# Editing a nanobody against a restriction endonuclease

The nanobody covers a patch of strands, loops and flanking helices on a restriction endonuclease from Subdoligranulum sp. APC924/74, where hydrophobic side chains lie among polar and charged ones.

Target sequence: MQNKLAAVDAMDGHEFEYFCAELLKENGFVNVEVTQASGDFGVDVLAEKDGVTYAVQCKCYSDKVGNHAVQEATSGAQYYHRMVAVVLTNSTFTPAAIETAQKTNVLLWDREKLKEMMA

Starting nanobody: QVQLQESGGGLVQPGGSLRLSCAASGSTSSISMMGWYRQVPGKERELVATIFNDGRTHFADSARGRFTISRGNAKNTVYLQMNNLKPEDTAVYYCWSLSQYYDIDGTWGQGTQVTVSS

This is the structural model for those sequences.
Amino acid sequence: MQNKLAAVDAMDGHEFEYFCAELLKENGFVNVEVTQASGDFGVDVLAEKDGVTYAVQCKCYSDKVGNHAVQEATSGAQYYHRMVAVVLTNSTFTPAAIETAQKTNVLLWDREKLKEMMA
Amino acid sequence: QVQLQESGGGLVQPGGSLRLSCAASGSTSSISMMGWYRQVPGKERELVATIFNDGRTHFADSARGRFTISRGNAKNTVYLQMNNLKPEDTAVYYCWSLSQYYDIDGTWGQGTQVTVSS
């Protein structure tokens, strides 16, 4: 597990997006798609599980993920007409990100969840 | 942890109505959405309806126009009102919740049987 996590931590953002897409497939998600959109739309992966549609913002950081990522995930879910917005990271979240996610109903999948998905 | 308990299932004639209830307990403050799935033996569970903390709702095509979903005052209870029931609505109905943190699969109730027969 630690060797796999070290490899993940060394990824750039583009590599991490595709890694997350494959990880979602391995965890029972279907219709998984890495987005081609640029600019302010804010999500990197689209997916579906059990009829629920997801917009996933992927952040590969050495530092904690802030509330801006949560805001981006919300905007991206609206743009792609997804039911659920998610931020998925190899790191952890700041208190501001947690507060913003609570107010905007964004799911936060941090390093512990990432490890669980990789097992 | 979240625990879910369904109630309100039973036997009903075609054209009738039932109201299903789901009570959530435990770590309920983190619940982002709740909803209902149903399963016919030998088939996969299918989404019926969901309701988010902010009041947004979503319905499967088979339920749209006949079913409504609502939340109790304390947000810990969700109701599925099923009207104009048909034999094809016969299934085990499961309450489901998705927590905002650390939750990829959600939490499932034990299910309540709905049987629609003449």

Residues are numbered sequentially along each chain, not by an antibody scheme. Every structure and effect on binding here is computed rather than measured. Each design is made from, and compared with, the best so far, called the incumbent.

1. In the binder's CDR3, Tyr101 touches target Ile98 and Leu108 and hydrogen-bonds to Gln102, while binder Asp105 forms a salt bridge with target Lys49. Is Tyr101Phe/Asp105Tyr a predicted upgrade or downgrade for binding? An upgrade, and both edits are carried forward. Phe101 rests against target Gln102 and Leu108; Tyr105 lies against target Asn27 and Lys49, hydrogen-bonding to the former. The new packing may repay the lost salt bridge, but this design cannot separate the edits.

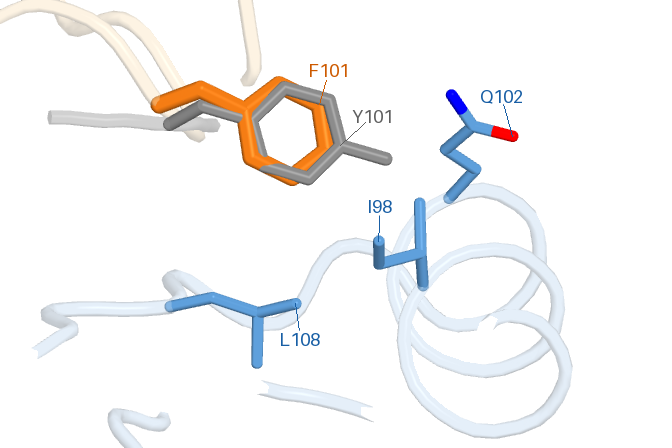
Tyr101Phe, with the old side chain gray, the new one orange, and target Ile98, Gln102 and Leu108 blue. These views use one predicted model apiece and draw its polar contacts as dashes; the text goes by what most predictions agree on, which may be fewer bonds.

2. Arg56 in CDR2 only grazes target Met83 and Asn105. With Arg56Ser, would the binder be expected to hold on more firmly? No, less firmly. Serine makes no lasting contact, and binder Ser32 loses its hydrogen bonds to target Asn105, so arginine may support its neighbours.

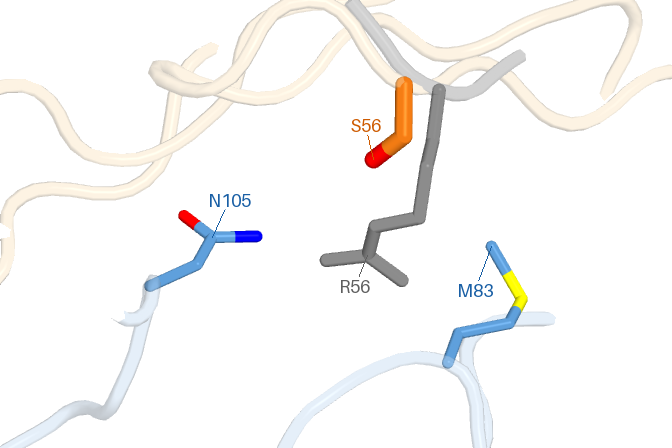
Arg56Ser beside target Met83 and Asn105.

3. In CDR3, Trp96 rests on target Val52, and Ser99 brushes target Leu107. Does Trp96Phe/Ser99Tyr improve predicted affinity? No, it drops sharply. Phe96 loses Val52, and Tyr99 gains no real purchase. The smaller ring may fall short of its hydrophobic partner, though either edit could be responsible.

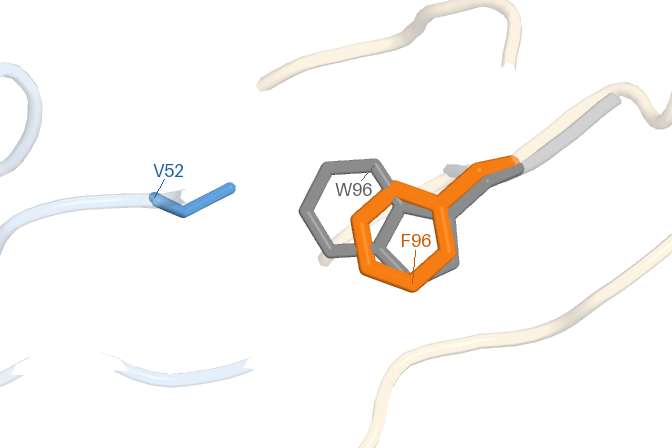
Trp96Phe beside target Val52.

4. Binder Tyr105 lies against target Asn27 and Lys49, with a hydrogen bond to Asn27. For modelled binding, is Tyr105Gln an upgrade or a downgrade? A downgrade. Glutamine hydrogen-bonds to Lys49 and the Asn27 backbone, but binder Ser32 loses its bonds to target Asn105. The local contacts alone do not explain the decline.

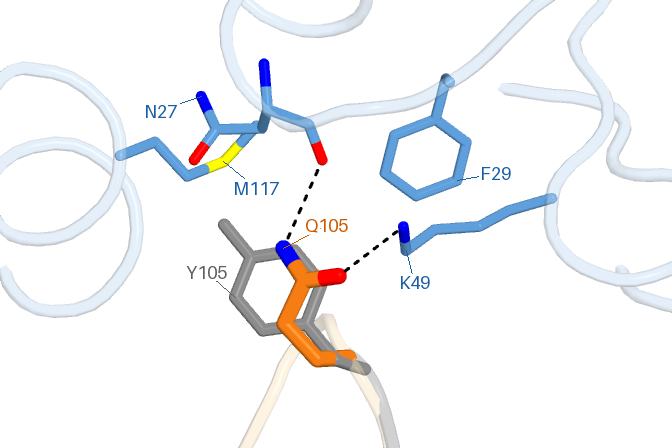
Tyr105Gln among target Asn27, Phe29, Lys49 and Met117.

5. Ser32 in CDR1 hydrogen-bonds to target Asn105, and His58 in CDR2 leans on target Met83. Would Ser32Gly/His58Asp give a firmer predicted hold? No, a far weaker one. Gly32 keeps only a backbone bond, and Asp58 scarcely reaches Met83, although binder Leu47 and Thr50 now meet it. Glycine's flexibility, a charge beside methionine, or both could be costly.

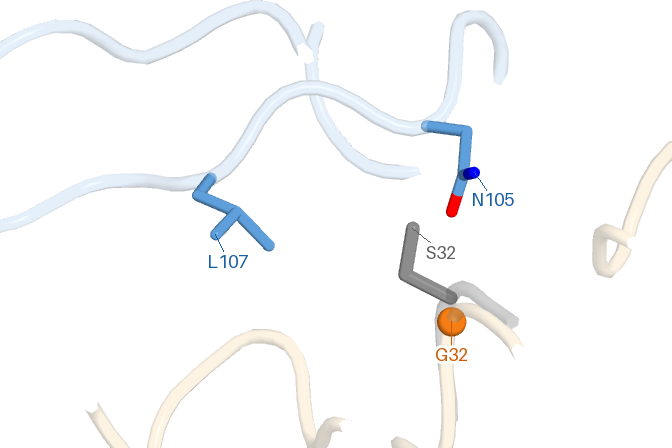
Ser32Gly near target Asn105 and Leu107.

6. Binder Ser32 bonds to target Asn105, while Thr50 in CDR2 skims target Met83. Does Ser32Asp/Thr50Ser raise computed affinity? No, it falls steeply. Asp32 touches target Asn105 and Leu107 without hydrogen bonds, binder Asp54 picks up a bond to Asn105, and Ser50 remains peripheral. A carboxylate beside leucine may be unfavorable, but its effect is not isolated.

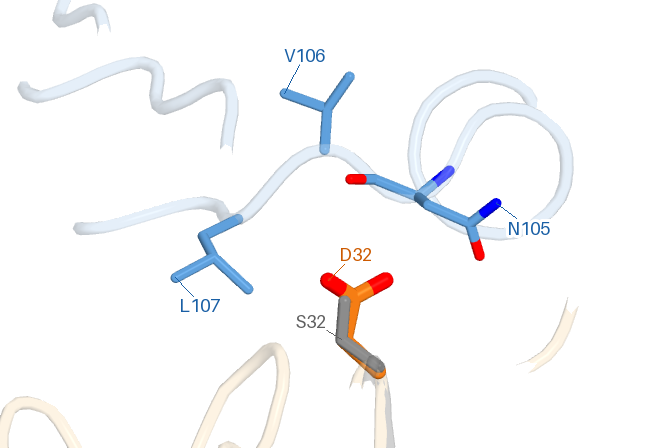
Ser32Asp near target Asn105, Val106 and Leu107.

7. In the incumbent's CDR3, Tyr102 makes only glancing contact with target Lys113. Is Tyr102His an upgrade or a downgrade for predicted binding? Neither; it is a sideways move, and the incumbent stays. Histidine is just as loosely engaged, suggesting that neither ring contributes much.

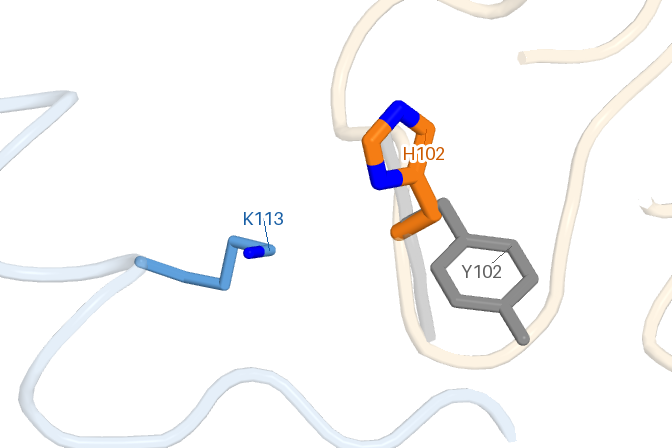
Tyr102His beside target Lys113.

8. Asp103 in CDR3 lightly touches target Trp109 and Lys113. With Asp103Trp, would the modelled binder grip more firmly? No, far less firmly. Tryptophan finds no stable partner, binder Ile104 loses target Phe29, and binder Tyr105 and Ser32 also lose contacts. The bulky ring probably disturbs how the loop sits.

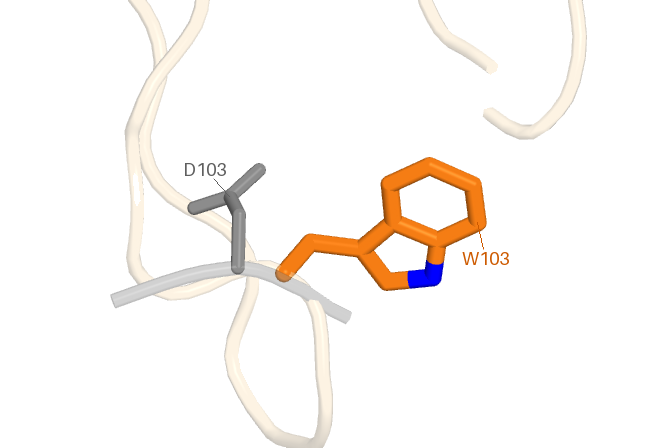
Asp103Trp, with no target residue close enough to draw.

9. Binder Tyr105 engages target Asn27 and Lys49. Is Tyr105Lys expected to improve affinity? No, affinity is predicted to drop. The new lysine loses Asn27 and hardly meets Lys49, perhaps because the like charges repel.

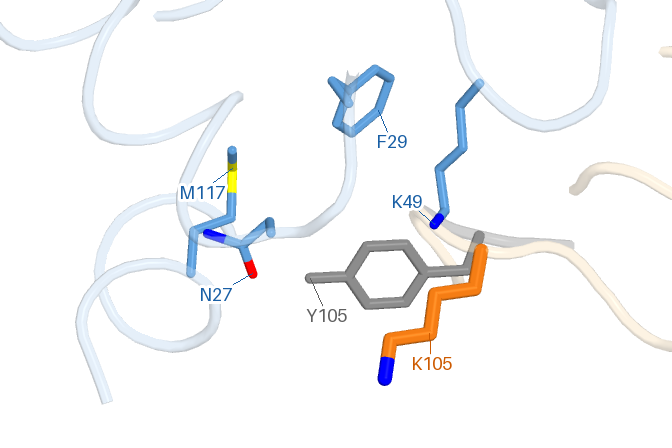
Tyr105Lys among target Asn27, Phe29, Lys49 and Met117.

10. Binder Ser32 hydrogen-bonds to target Asn105 through both backbone and side chain. For computed binding, is Ser32Ala an upgrade or a downgrade? An upgrade, and this becomes the incumbent. Alanine only brushes target Asn105 and Leu107, while binder Gln100 gains contact with Asn105. A small nonpolar group may fit here without the cost of stripping water from a hydroxyl.

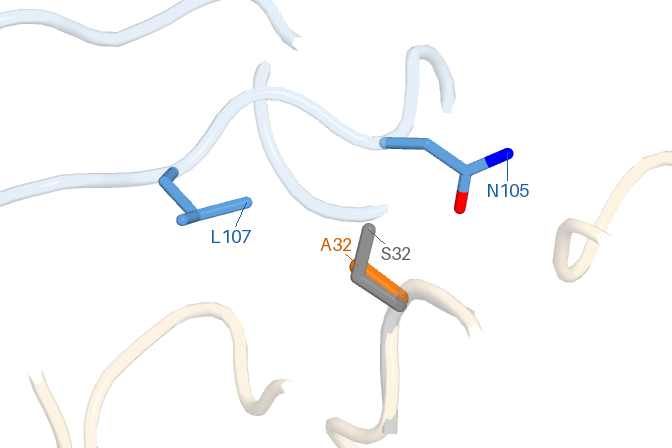
Ser32Ala near target Asn105 and Leu107.

11. Binder Ser99 sits at the fringe of target Leu107. Would Ser99Thr tighten the predicted hold? No, it loosens greatly. Threonine is equally marginal, binder Gln100 loses target Asn105, and binder Tyr102 gains a backbone bond to target Lys113. These shifts hardly explain so large a loss; a branched side chain may strain the loop.

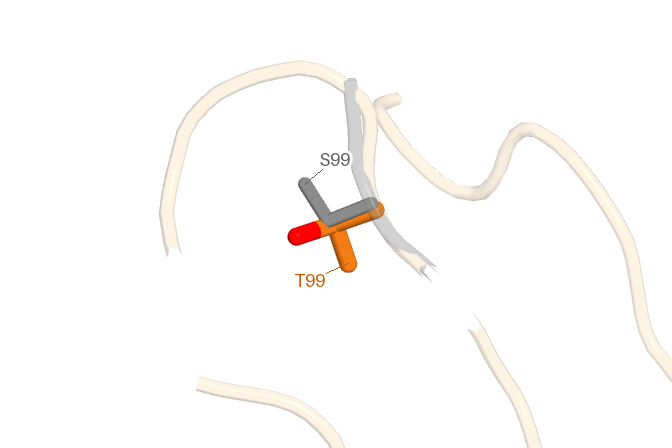
Ser99Thr, with no target residue near enough to show.

12. Gln100 in CDR3 hydrogen-bonds to the backbones of target Ala101, Val106 and Leu108, and touches target Asn105 and Leu107. Does Gln100Ile improve modelled affinity? No, it drops. Isoleucine keeps the backbone-to-backbone bond with Leu108 and touches target Gln102, but its side chain cannot hydrogen-bond. Losing the Ala101 and Val106 bonds probably outweighs new packing elsewhere, on target Val84.

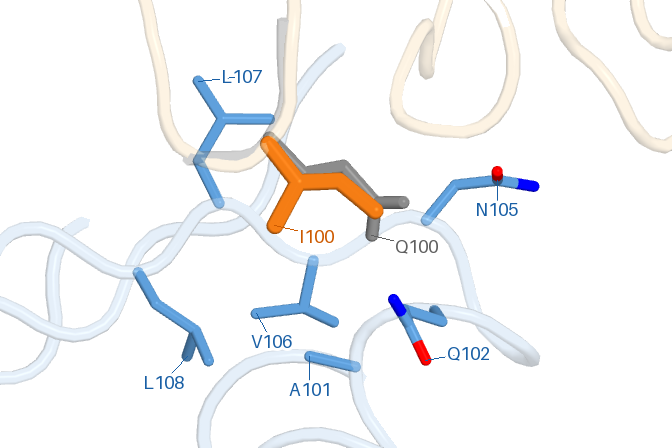
Gln100Ile among target Ala101, Gln102, Asn105, Val106, Leu107 and Leu108.

13. Binder Ala32 grazes target Asn105 and Leu107. Is Ala32Gly a predicted upgrade or downgrade? A large downgrade. Glycine retains only faint contact with Asn105. The methyl group may matter by restraining CDR1 or filling a small space near Leu107.

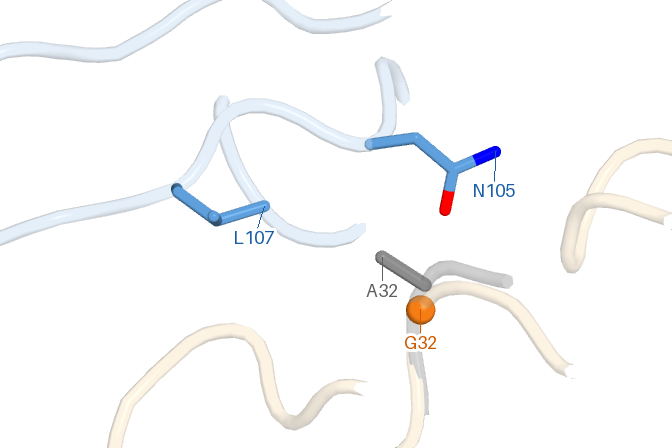
Ala32Gly near target Asn105 and Leu107.

14. Binder Tyr105 still bonds to target Asn27 and lies along Lys49. With Tyr105Gly, would the binder be expected to hold on more firmly? No, about as firmly as before, and tyrosine stays. Glycine merely skims target Lys49 and Asp50. The ring's contacts thus seem dispensable, and glutamine and lysine may have brought penalties of their own.

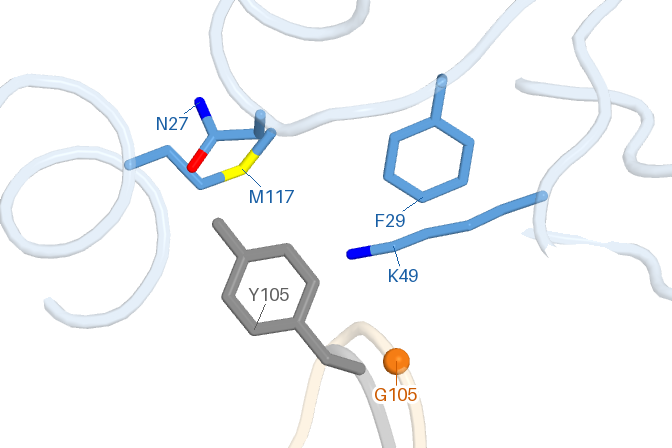
Tyr105Gly among target Asn27, Phe29, Lys49 and Met117.

15. Binder Phe101 rests against target Gln102 and Leu108. Does the reversion Phe101Tyr improve computed affinity? No, it drops. Tyrosine keeps Leu108 and adds a backbone bond to target Lys113, but loses Gln102. The hydroxyl seems unwelcome, suggesting that phenylalanine contributed to the first design's gain.

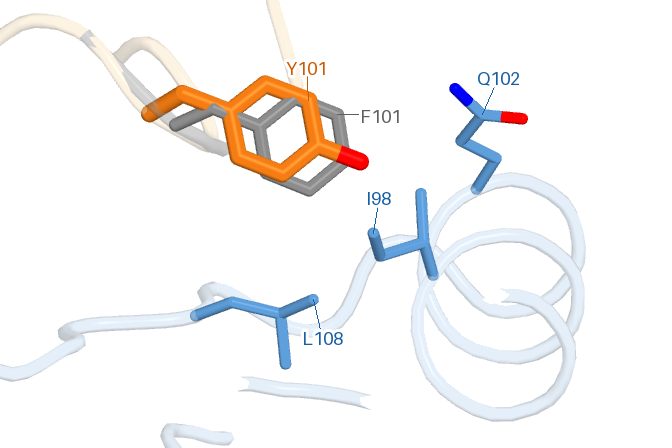
Phe101Tyr beside target Ile98, Gln102 and Leu108.

16. Binder Tyr102 scarcely reaches target Lys113. For predicted binding, is Tyr102Arg an upgrade or a downgrade? An upgrade, and the edit is kept. Arginine forms a salt bridge with target Asp110, lies against Asp110, Glu112 and Lys113, and makes backbone bonds with Leu108 and Lys113. Its long, positive side chain probably suits this acidic patch better than either ring did.

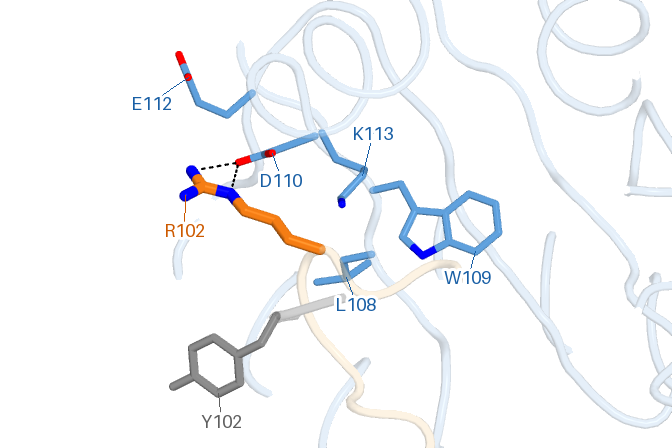
Tyr102Arg among target Leu108, Trp109, Asp110, Glu112 and Lys113.

The best design overall is design 16, which carries Ser32Ala/Tyr101Phe/Tyr102Arg/Asp105Tyr. It is predicted to bind far better than the starting nanobody, and its interface is modelled with confidence.

Final sequence: QVQLQESGGGLVQPGGSLRLSCAASGSTSSIAMMGWYRQVPGKERELVATIFNDGRTHFADSARGRFTISRGNAKNTVYLQMNNLKPEDTAVYYCWSLSQFRDIYGTWGQGTQVTVSS

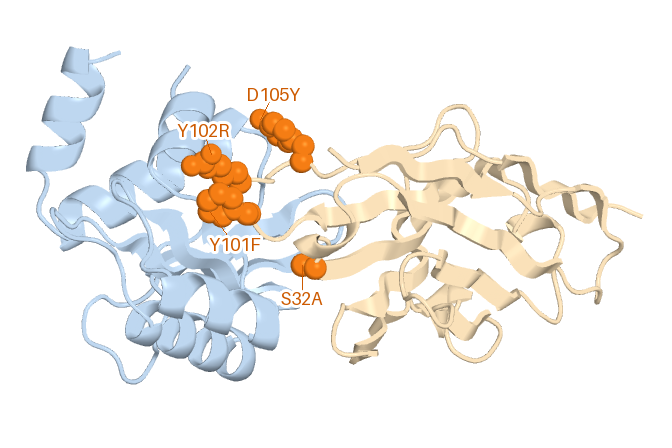
The final complex, with the target pale blue, the binder pale orange and the side chains that differ from the start as orange spheres.

The predictions favor an interface carried mainly by CDR3, running along target residues 106 to 113. They favor glutamine at binder position 100 to hydrogen-bond to the target's backbone, a nonpolar ring at 101 against target Leu108, and arginine at 102 to pair with target Asp110. Binder Ile104 covers target Phe29, Trp109 and Met117, while binder Trp96, Leu98, Phe52 and His58 cover the hydrophobic surface around target Val52, Leu107, Val84 and Met83, though none of these was edited alone.

Lightly engaged binder positions matter too: the predictions prefer alanine at 32, arginine at 56, serine at 99 and aspartate at 103. Position 105 accepts tyrosine or glycine. They argue against glycine at 32, serine at 56, even the modest extra bulk of threonine at 99, isoleucine at 100, tryptophan at 103, and glutamine or lysine at 105.